Side-chain swaps in a nanobody against lactate utilization protein C

The target is lactate utilization protein C from Halobacteria, possibly a single domain of it.

Target sequence: MSTESLSTFESSVPGEVHRTTAEDAGEAIADAVESPAIGTALPYDGVSLPDSIDTDPSPSALESAATGVTPATMGIADYGTVAIPSGTAGEELVSLYTPRHVAVVAASDVVADMPTAYERLGEDFAARADTQILATGPSATADMGTLVQGVHGPSETHVVVLEDR

Starting nanobody, numbered sequentially along the chain: QVQLQESGGGLVQAGSSLRLACAATGSIYTILLMGWYRQAPGKQRGMVAIIYYLGRTTYADSVKGRFTISRDNAKNTVYLQMNSLKPEDTATYYCHAAGLSLPGGILRKDDYWGQGTQVTVSS

This is the structural model for those sequences.
Amino acid sequence: MSTESLSTFESSVPGEVHRTTAEDAGEAIADAVESPAIGTALPYDGVSLPDSIDTDPSPSALESAATGVTPATMGIADYGTVAIPSGTAGEELVSLYTPRHVAVVAASDVVADMPTAYERLGEDFAARADTQILATGPSATADMGTLVQGVHGPSETHVVVLEDR
Amino acid sequence: QVQLQESGGGLVQAGSSLRLACAATGSIYTILLMGWYRQAPGKQRGMVAIIYYLGRTTYADSVKGRFTISRDNAKNTVYLQMNSLKPEDTATYYCHAAGLSLPGGILRKDDYWGQGTQVTVSS
């Protein structure tokens, strides 16, 4: 991963990109959220969700949340999107049903382009058969709006990039 | 929906060759990998060979040097050339594809399996 990829990512993501470190990530996440906020566990050593973020929301809390916070397994710089895990932690619901999505990604997981992303996704699938990856972002959800499937992605997507990871 | 269609199986003598083919058809946004798995009666299904999006390949140790996986991206078809076949290669061979689909406008990882083709290698 190169600094050029991060710069490309910043200009292509249709929301804001917040560059931070693992130590400062809690503050960066707190600055990016609008309350009430829900979230899923983050897999980064030394990174915790702010206490104000509800990690076990009721169905009504999910429906009323203004922000959903999830990890991302990958950022795709030239497309301006992220891939998120789709496991038992509820990342799909949190990222798709809230009007603001905050994705937390390691800088080392920002790849330059879609062909590189596809190769990594295939390798991840082969190593972990149960992994599902969702691509999200205003550009992807705006395109999906013309498909009329009743799925409304977030209106805003913000990314917190952990530069020391 | 994606359909995988295998062909090329059969009964052959030890030392012979066979070429399996698997064509992927239907609604798929992109294929991330395709591969072959095999299952003998009473055994678990095991990986034989995988080819990834950019063309890298991986093989089970038991088939390295004898089997070659290749792909025709224009036809979404994967091939398995099986040389120097042994009786222990006898199994049902299943084509596998993992890819992205766009149900409801959201990219999702899905995987697909063929119905299987029998390869029987007699001594």

All structures and binding changes described here are a computational model's predictions, not experimental observations.

The first trial gives the nanobody valine in place of Leu54 (CDR2) and proline in place of Leu107 (CDR3). Leu54 lies against the target's Glu119 and makes a backbone hydrogen bond to it, while Leu107 touches the target's Ala135. The variant is inferior to the starting design by the score. No reliable pose emerges, and either swap could be responsible.

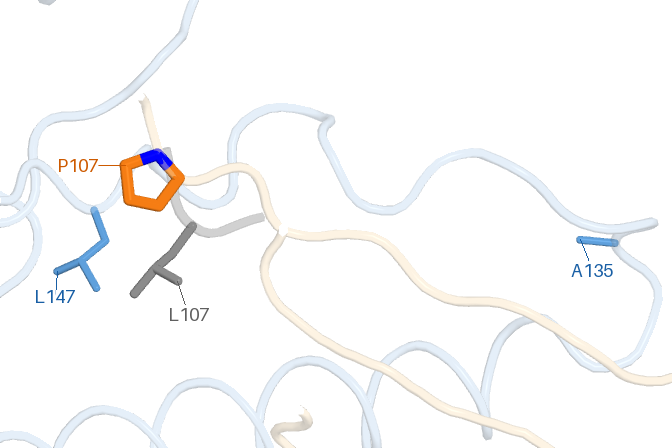
Proline in place of Leu107 near target Ala135 and Leu147, with the old side chain gray, the new one orange and target residues blue. In every panel, a dashed line is a polar contact in that particular model; a bond that most other predictions lack is treated as absent in the text.

Next come threonine in place of Leu32 (CDR1) and arginine in place of Tyr52 (CDR2). The leucine rests on the target's Tyr118, Leu121 and Gly122, the tyrosine on its Gly122, Glu123 and Ala126. By the score this pair is inferior. The model cannot place it with confidence, perhaps because both swaps make a helix contact more polar.

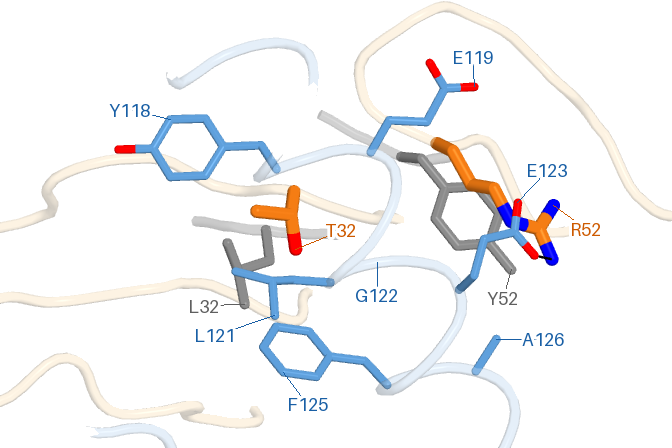
Threonine in place of Leu32 and arginine in place of Tyr52, near target Tyr118, Gly122 and Glu123.

Tyrosine in place of Leu54, which touches the target's Glu119, is then tried alone. It is inferior by the score and yields no dependable pose. An aromatic ring may be too bulky here.

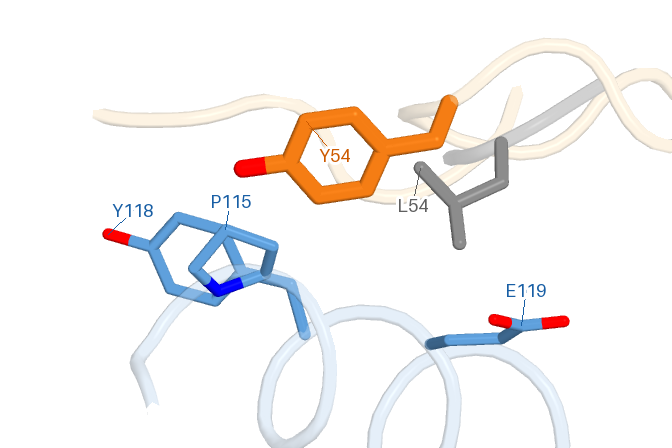
Tyrosine in place of Leu54, near target Pro115, Tyr118 and Glu119.

The fourth trial puts tryptophan in place of Tyr53, which lies against the target's Pro115 and Tyr118 and makes a backbone hydrogen bond to Glu119. The score rates it inferior. The pose is uncertain, so a poor fit of the larger ring is only an inference.

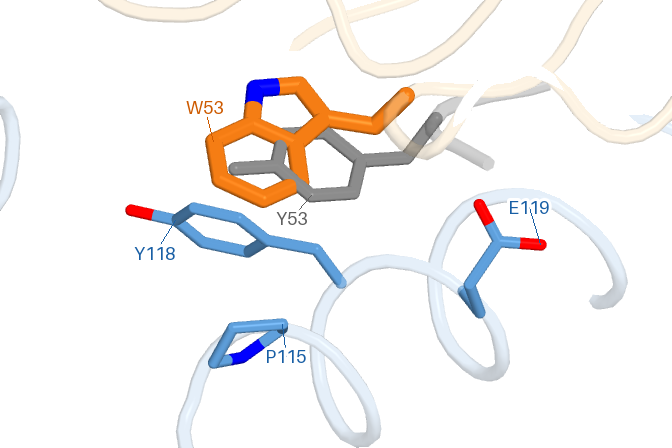
Tryptophan in place of Tyr53, near target Pro115, Tyr118 and Glu119.

Alanine in place of Leu32 is combined with isoleucine in place of Tyr53, altering two neighbors of the target's Tyr118. The result is inferior by the score, with no trustworthy pose. Both side chains shrink and plausibly cover less of the helix.

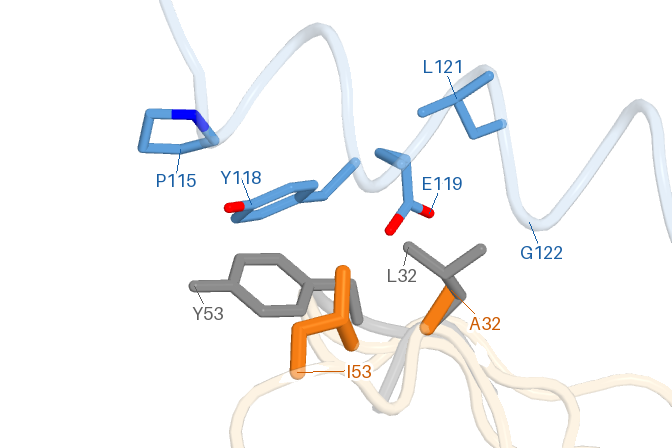
Alanine in place of Leu32 and isoleucine in place of Tyr53, overlaid on the earlier pose near target Pro115, Tyr118 and Leu121.

In CDR3, the sixth trial puts leucine in place of Ala98, which touches the target's Phe125. This is superior by the score and becomes the best design so far. The pose shifts: Leu98 keeps the contact, and the nanobody's Leu32 and Leu100 also reach Phe125, while its Asp111 withdraws. More nonpolar surface around the ring probably explains the gain.

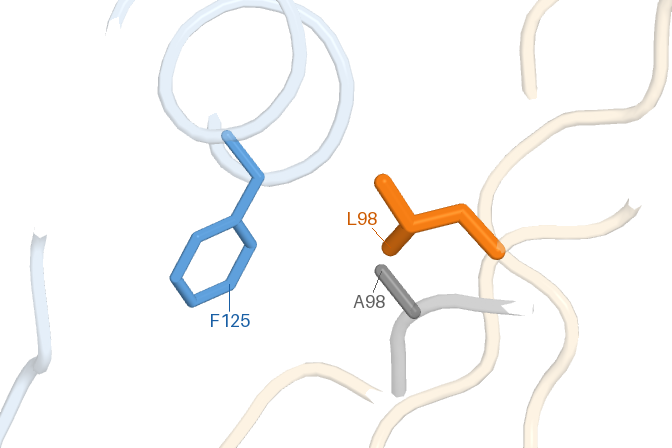
Leucine in place of Ala98, near target Phe125.

To this design are added glutamine in place of Leu102, which has no lasting contact, and proline in place of Gly105, which only grazes the target's Leu134, Ala135 and Val151. The pair is superior by the score and is carried forward. In a shifted pose, Gln102 stays free, while Pro105 touches the target's Leu147 and pairs backbone to backbone with Leu134. The nanobody's Leu107 pairs likewise with the target's Gln132. Bonding along this strand may help, though neither swap is isolated.

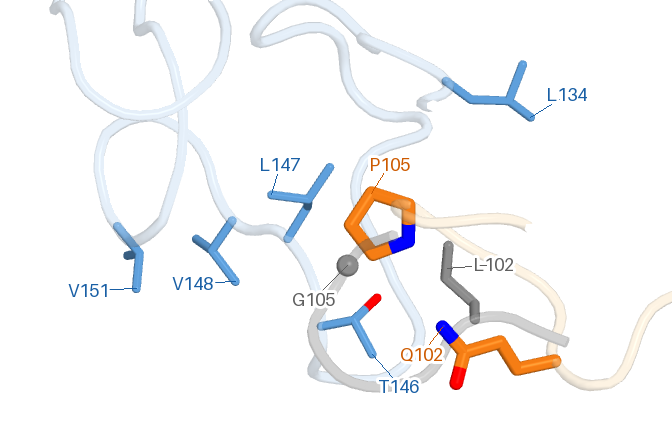
Glutamine in place of Leu102 and proline in place of Gly105, near target Leu134, Leu147 and Val151.

The eighth trial tests arginine in place of Leu33, a CDR1 residue resting on the target's Gly122, with glycine in place of Pro105, the partner of its Leu134 and Leu147. By the score the variant is far inferior. As the pose moves, Arg33 merely brushes the target, Gly105 loses steady contact and Leu98 leaves the target's Phe125. Loosening in both regions may account for the drop.

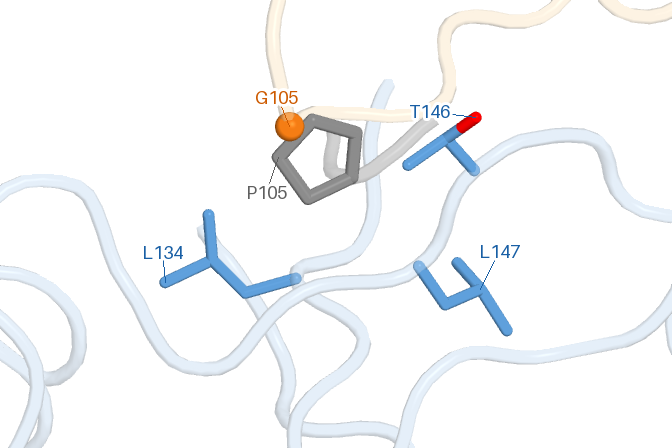
Glycine in place of Pro105, near target Leu134, Thr146 and Leu147.

With Pro105 retained, arginine in place of Leu33 now accompanies valine in place of Gly99 and aspartate in place of Pro103. Of the old residues, only Leu33 has a steady contact, with the target's Gly122. The trio is superior by the score and becomes the best design so far. In another shifted pose, Arg33 hydrogen-bonds to the backbone of Gly122 and lies against the target's Phe125, which the nanobody's His96 also reaches. Val99 has no steady partner, and Asp103 sits near the like charge of the target's Glu92. The arginine's contacts are a plausible benefit, but the credit cannot be divided.

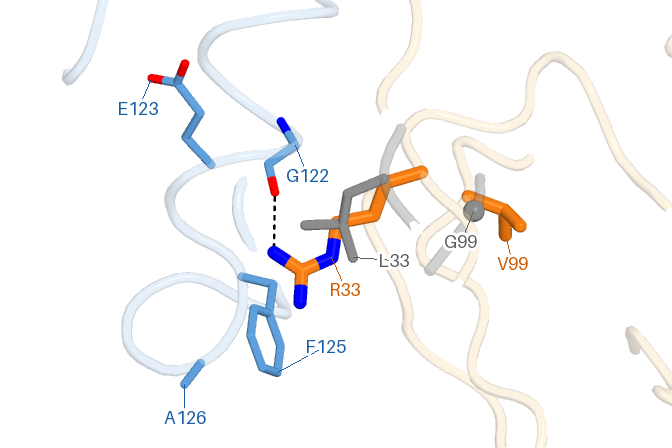
Arginine in place of Leu33 and valine in place of Gly99, near target Gly122, Glu123 and Phe125.

The tenth trial brings leucine in place of Tyr52, tyrosine in place of His96 and glutamine in place of Leu107. Tyr52 touches the target's Gly122 and Glu123, His96 its Phe125, and Leu107 now its Met144 and the backbone of Ile133. The combination is inferior by the score. Gln107 preserves both contacts, but Leu52 trades Glu123 for Glu119, Tyr96 loses Phe125, and the nanobody's Tyr53 loses its hydrogen bond. A looser hold around the helix may be the cause.

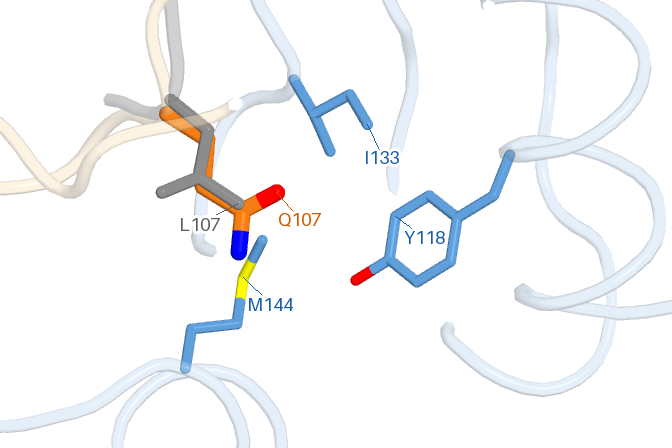
Glutamine in place of Leu107, near target Tyr118, Ile133 and Met144.

Glycine in place of Pro105 is then tested alone. By now the proline touches the target's Leu96 and His152 and bonds to the backbone of Ala135. The score is essentially unchanged, and proline stays. Gly105 only skims the target, so the proline's contacts appear dispensable in this design.

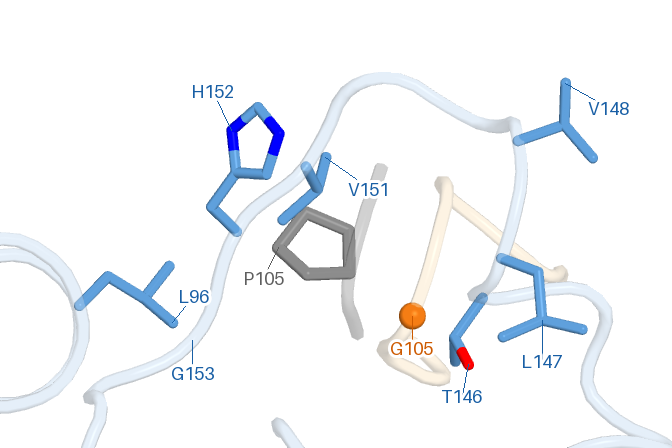
Glycine in place of Pro105, near target Leu96, Val151 and His152.

The twelfth trial pairs serine in place of Tyr53 with leucine in place of Ile106. The tyrosine covers the target's Pro115 and Tyr118, the isoleucine its Leu96, Gln132 and Leu134. The variant is far inferior by the score. No credible pose remains; losing the ring and reshaping the branched side chain could each disturb the packing.

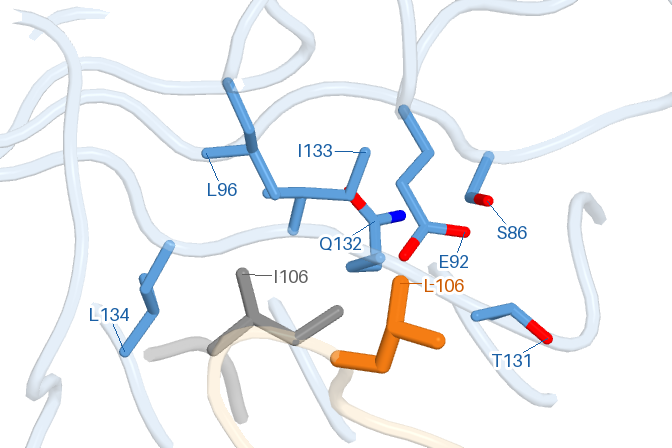
Leucine in place of Ile106, near target Leu96, Gln132 and Leu134.

Glutamate in place of Leu107 follows, at the contact with the target's Ile133 and Met144. By the score it is inferior. Glu107 bonds instead to the backbone of the target's Leu134 and leaves Met144, suggesting that a negative charge suits this nonpolar neighbor poorly.

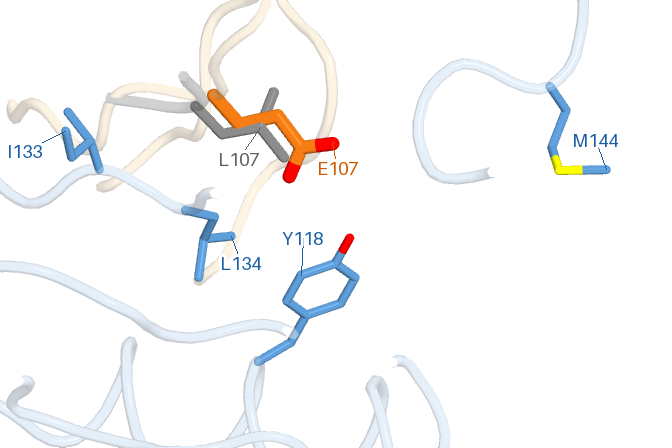
Glutamate in place of Leu107, near target Ile133, Leu134 and Met144.

Isoleucine in place of His96 comes next, with phenylalanine in place of Gln102. His96 touches the target's Phe125, and Gln102 has come to rest on its Leu147. The score marks the pair as inferior. Neither replacement holds a steady contact, so the added hydrophobicity apparently goes unused.

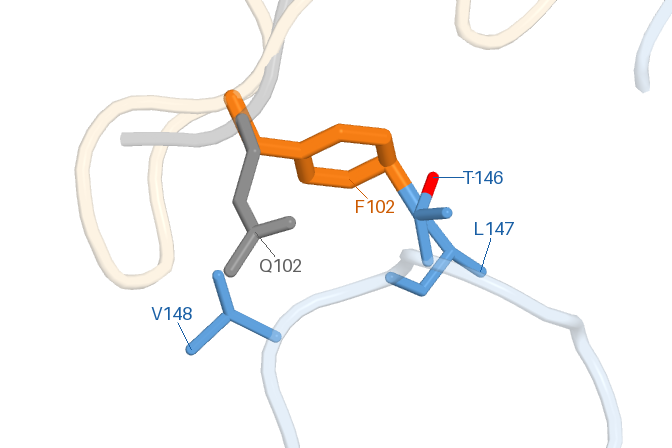
Phenylalanine in place of Gln102, near target Thr146, Leu147 and Val148.

Phenylalanine in place of Tyr53 removes just a hydroxyl from the residue facing the target's Pro115, Tyr118 and Glu119. It is inferior by the score. Phe53 keeps all these contacts, and although some packing is lost in CDR3, the local contacts do not explain the result.

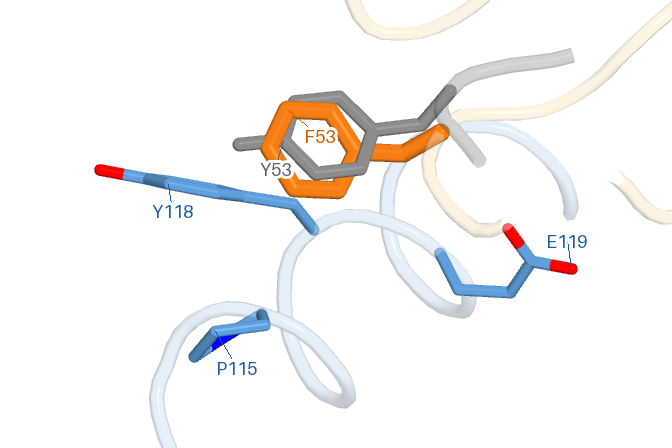
Phenylalanine in place of Tyr53, near target Pro115, Tyr118 and Glu119.

The sixteenth trial combines asparagine in place of Arg33, glycine in place of Leu54 and histidine in place of Gln102. The old residues touch the target's Gly122 and Phe125, its Glu119 and its Leu147, respectively. This variant is inferior by the score. Asn33 and Gly54 keep their hydrogen bonds but lose packing against Phe125 and Glu119, and His102 scarcely reaches Leu147. Hydrogen bonds alone may not be enough here.

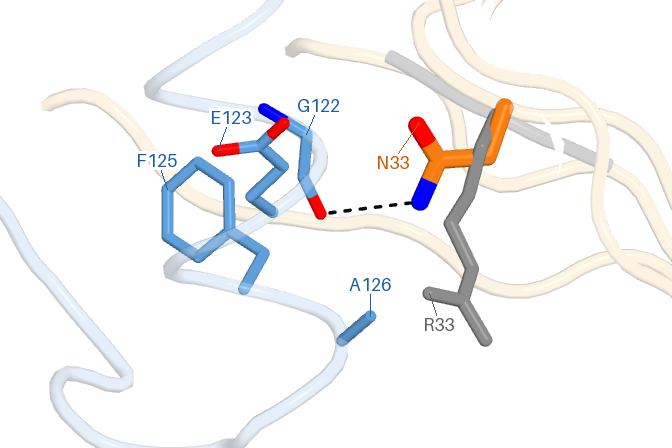
Asparagine in place of Arg33, near target Gly122, Glu123 and Phe125.

The best design overall is that of the ninth trial, carrying Arg33, Leu98, Val99, Gln102, Asp103 and Pro105. It is far superior to the start by the score, and its interface is predicted with confidence.

Final sequence: QVQLQESGGGLVQAGSSLRLACAATGSIYTILRMGWYRQAPGKQRGMVAIIYYLGRTTYADSVKGRFTISRDNAKNTVYLQMNSLKPEDTATYYCHALVLSQDGPILRKDDYWGQGTQVTVSS

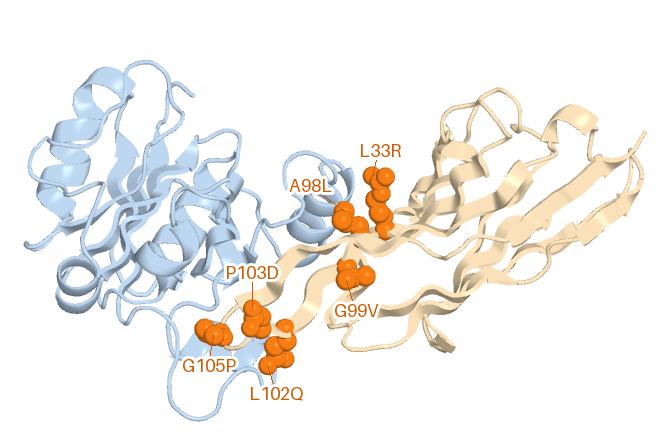
The final complex, with the target pale blue, the nanobody pale orange and side chains that differ from the start as orange spheres.

The predictions favor a binder that covers the target's helix from Pro115 to Glu123 with nonpolar and aromatic side chains: Leu32, Tyr52, Tyr53, Leu54 and Leu100, joined by leucine rather than alanine at 98. Arg33 and His96 meet the neighboring target Phe125, though neither is tested alone. Along the target's strand from Gln132 to Leu134, the favored CDR3 offers nonpolar Ile106 and Leu107 and backbone hydrogen bonds, while position 105 accepts proline or glycine in the final design. Positive charges complete the modelled interface, with Arg56 pairing with the target's Glu119 and Glu123, Arg108 with its Glu92, and Lys109 bonding to its backbone. The predictions argue against tryptophan or even phenylalanine at 53, tyrosine at 54 and glutamate at 107 and, less certainly, against smaller residues at 32 or replacing His96.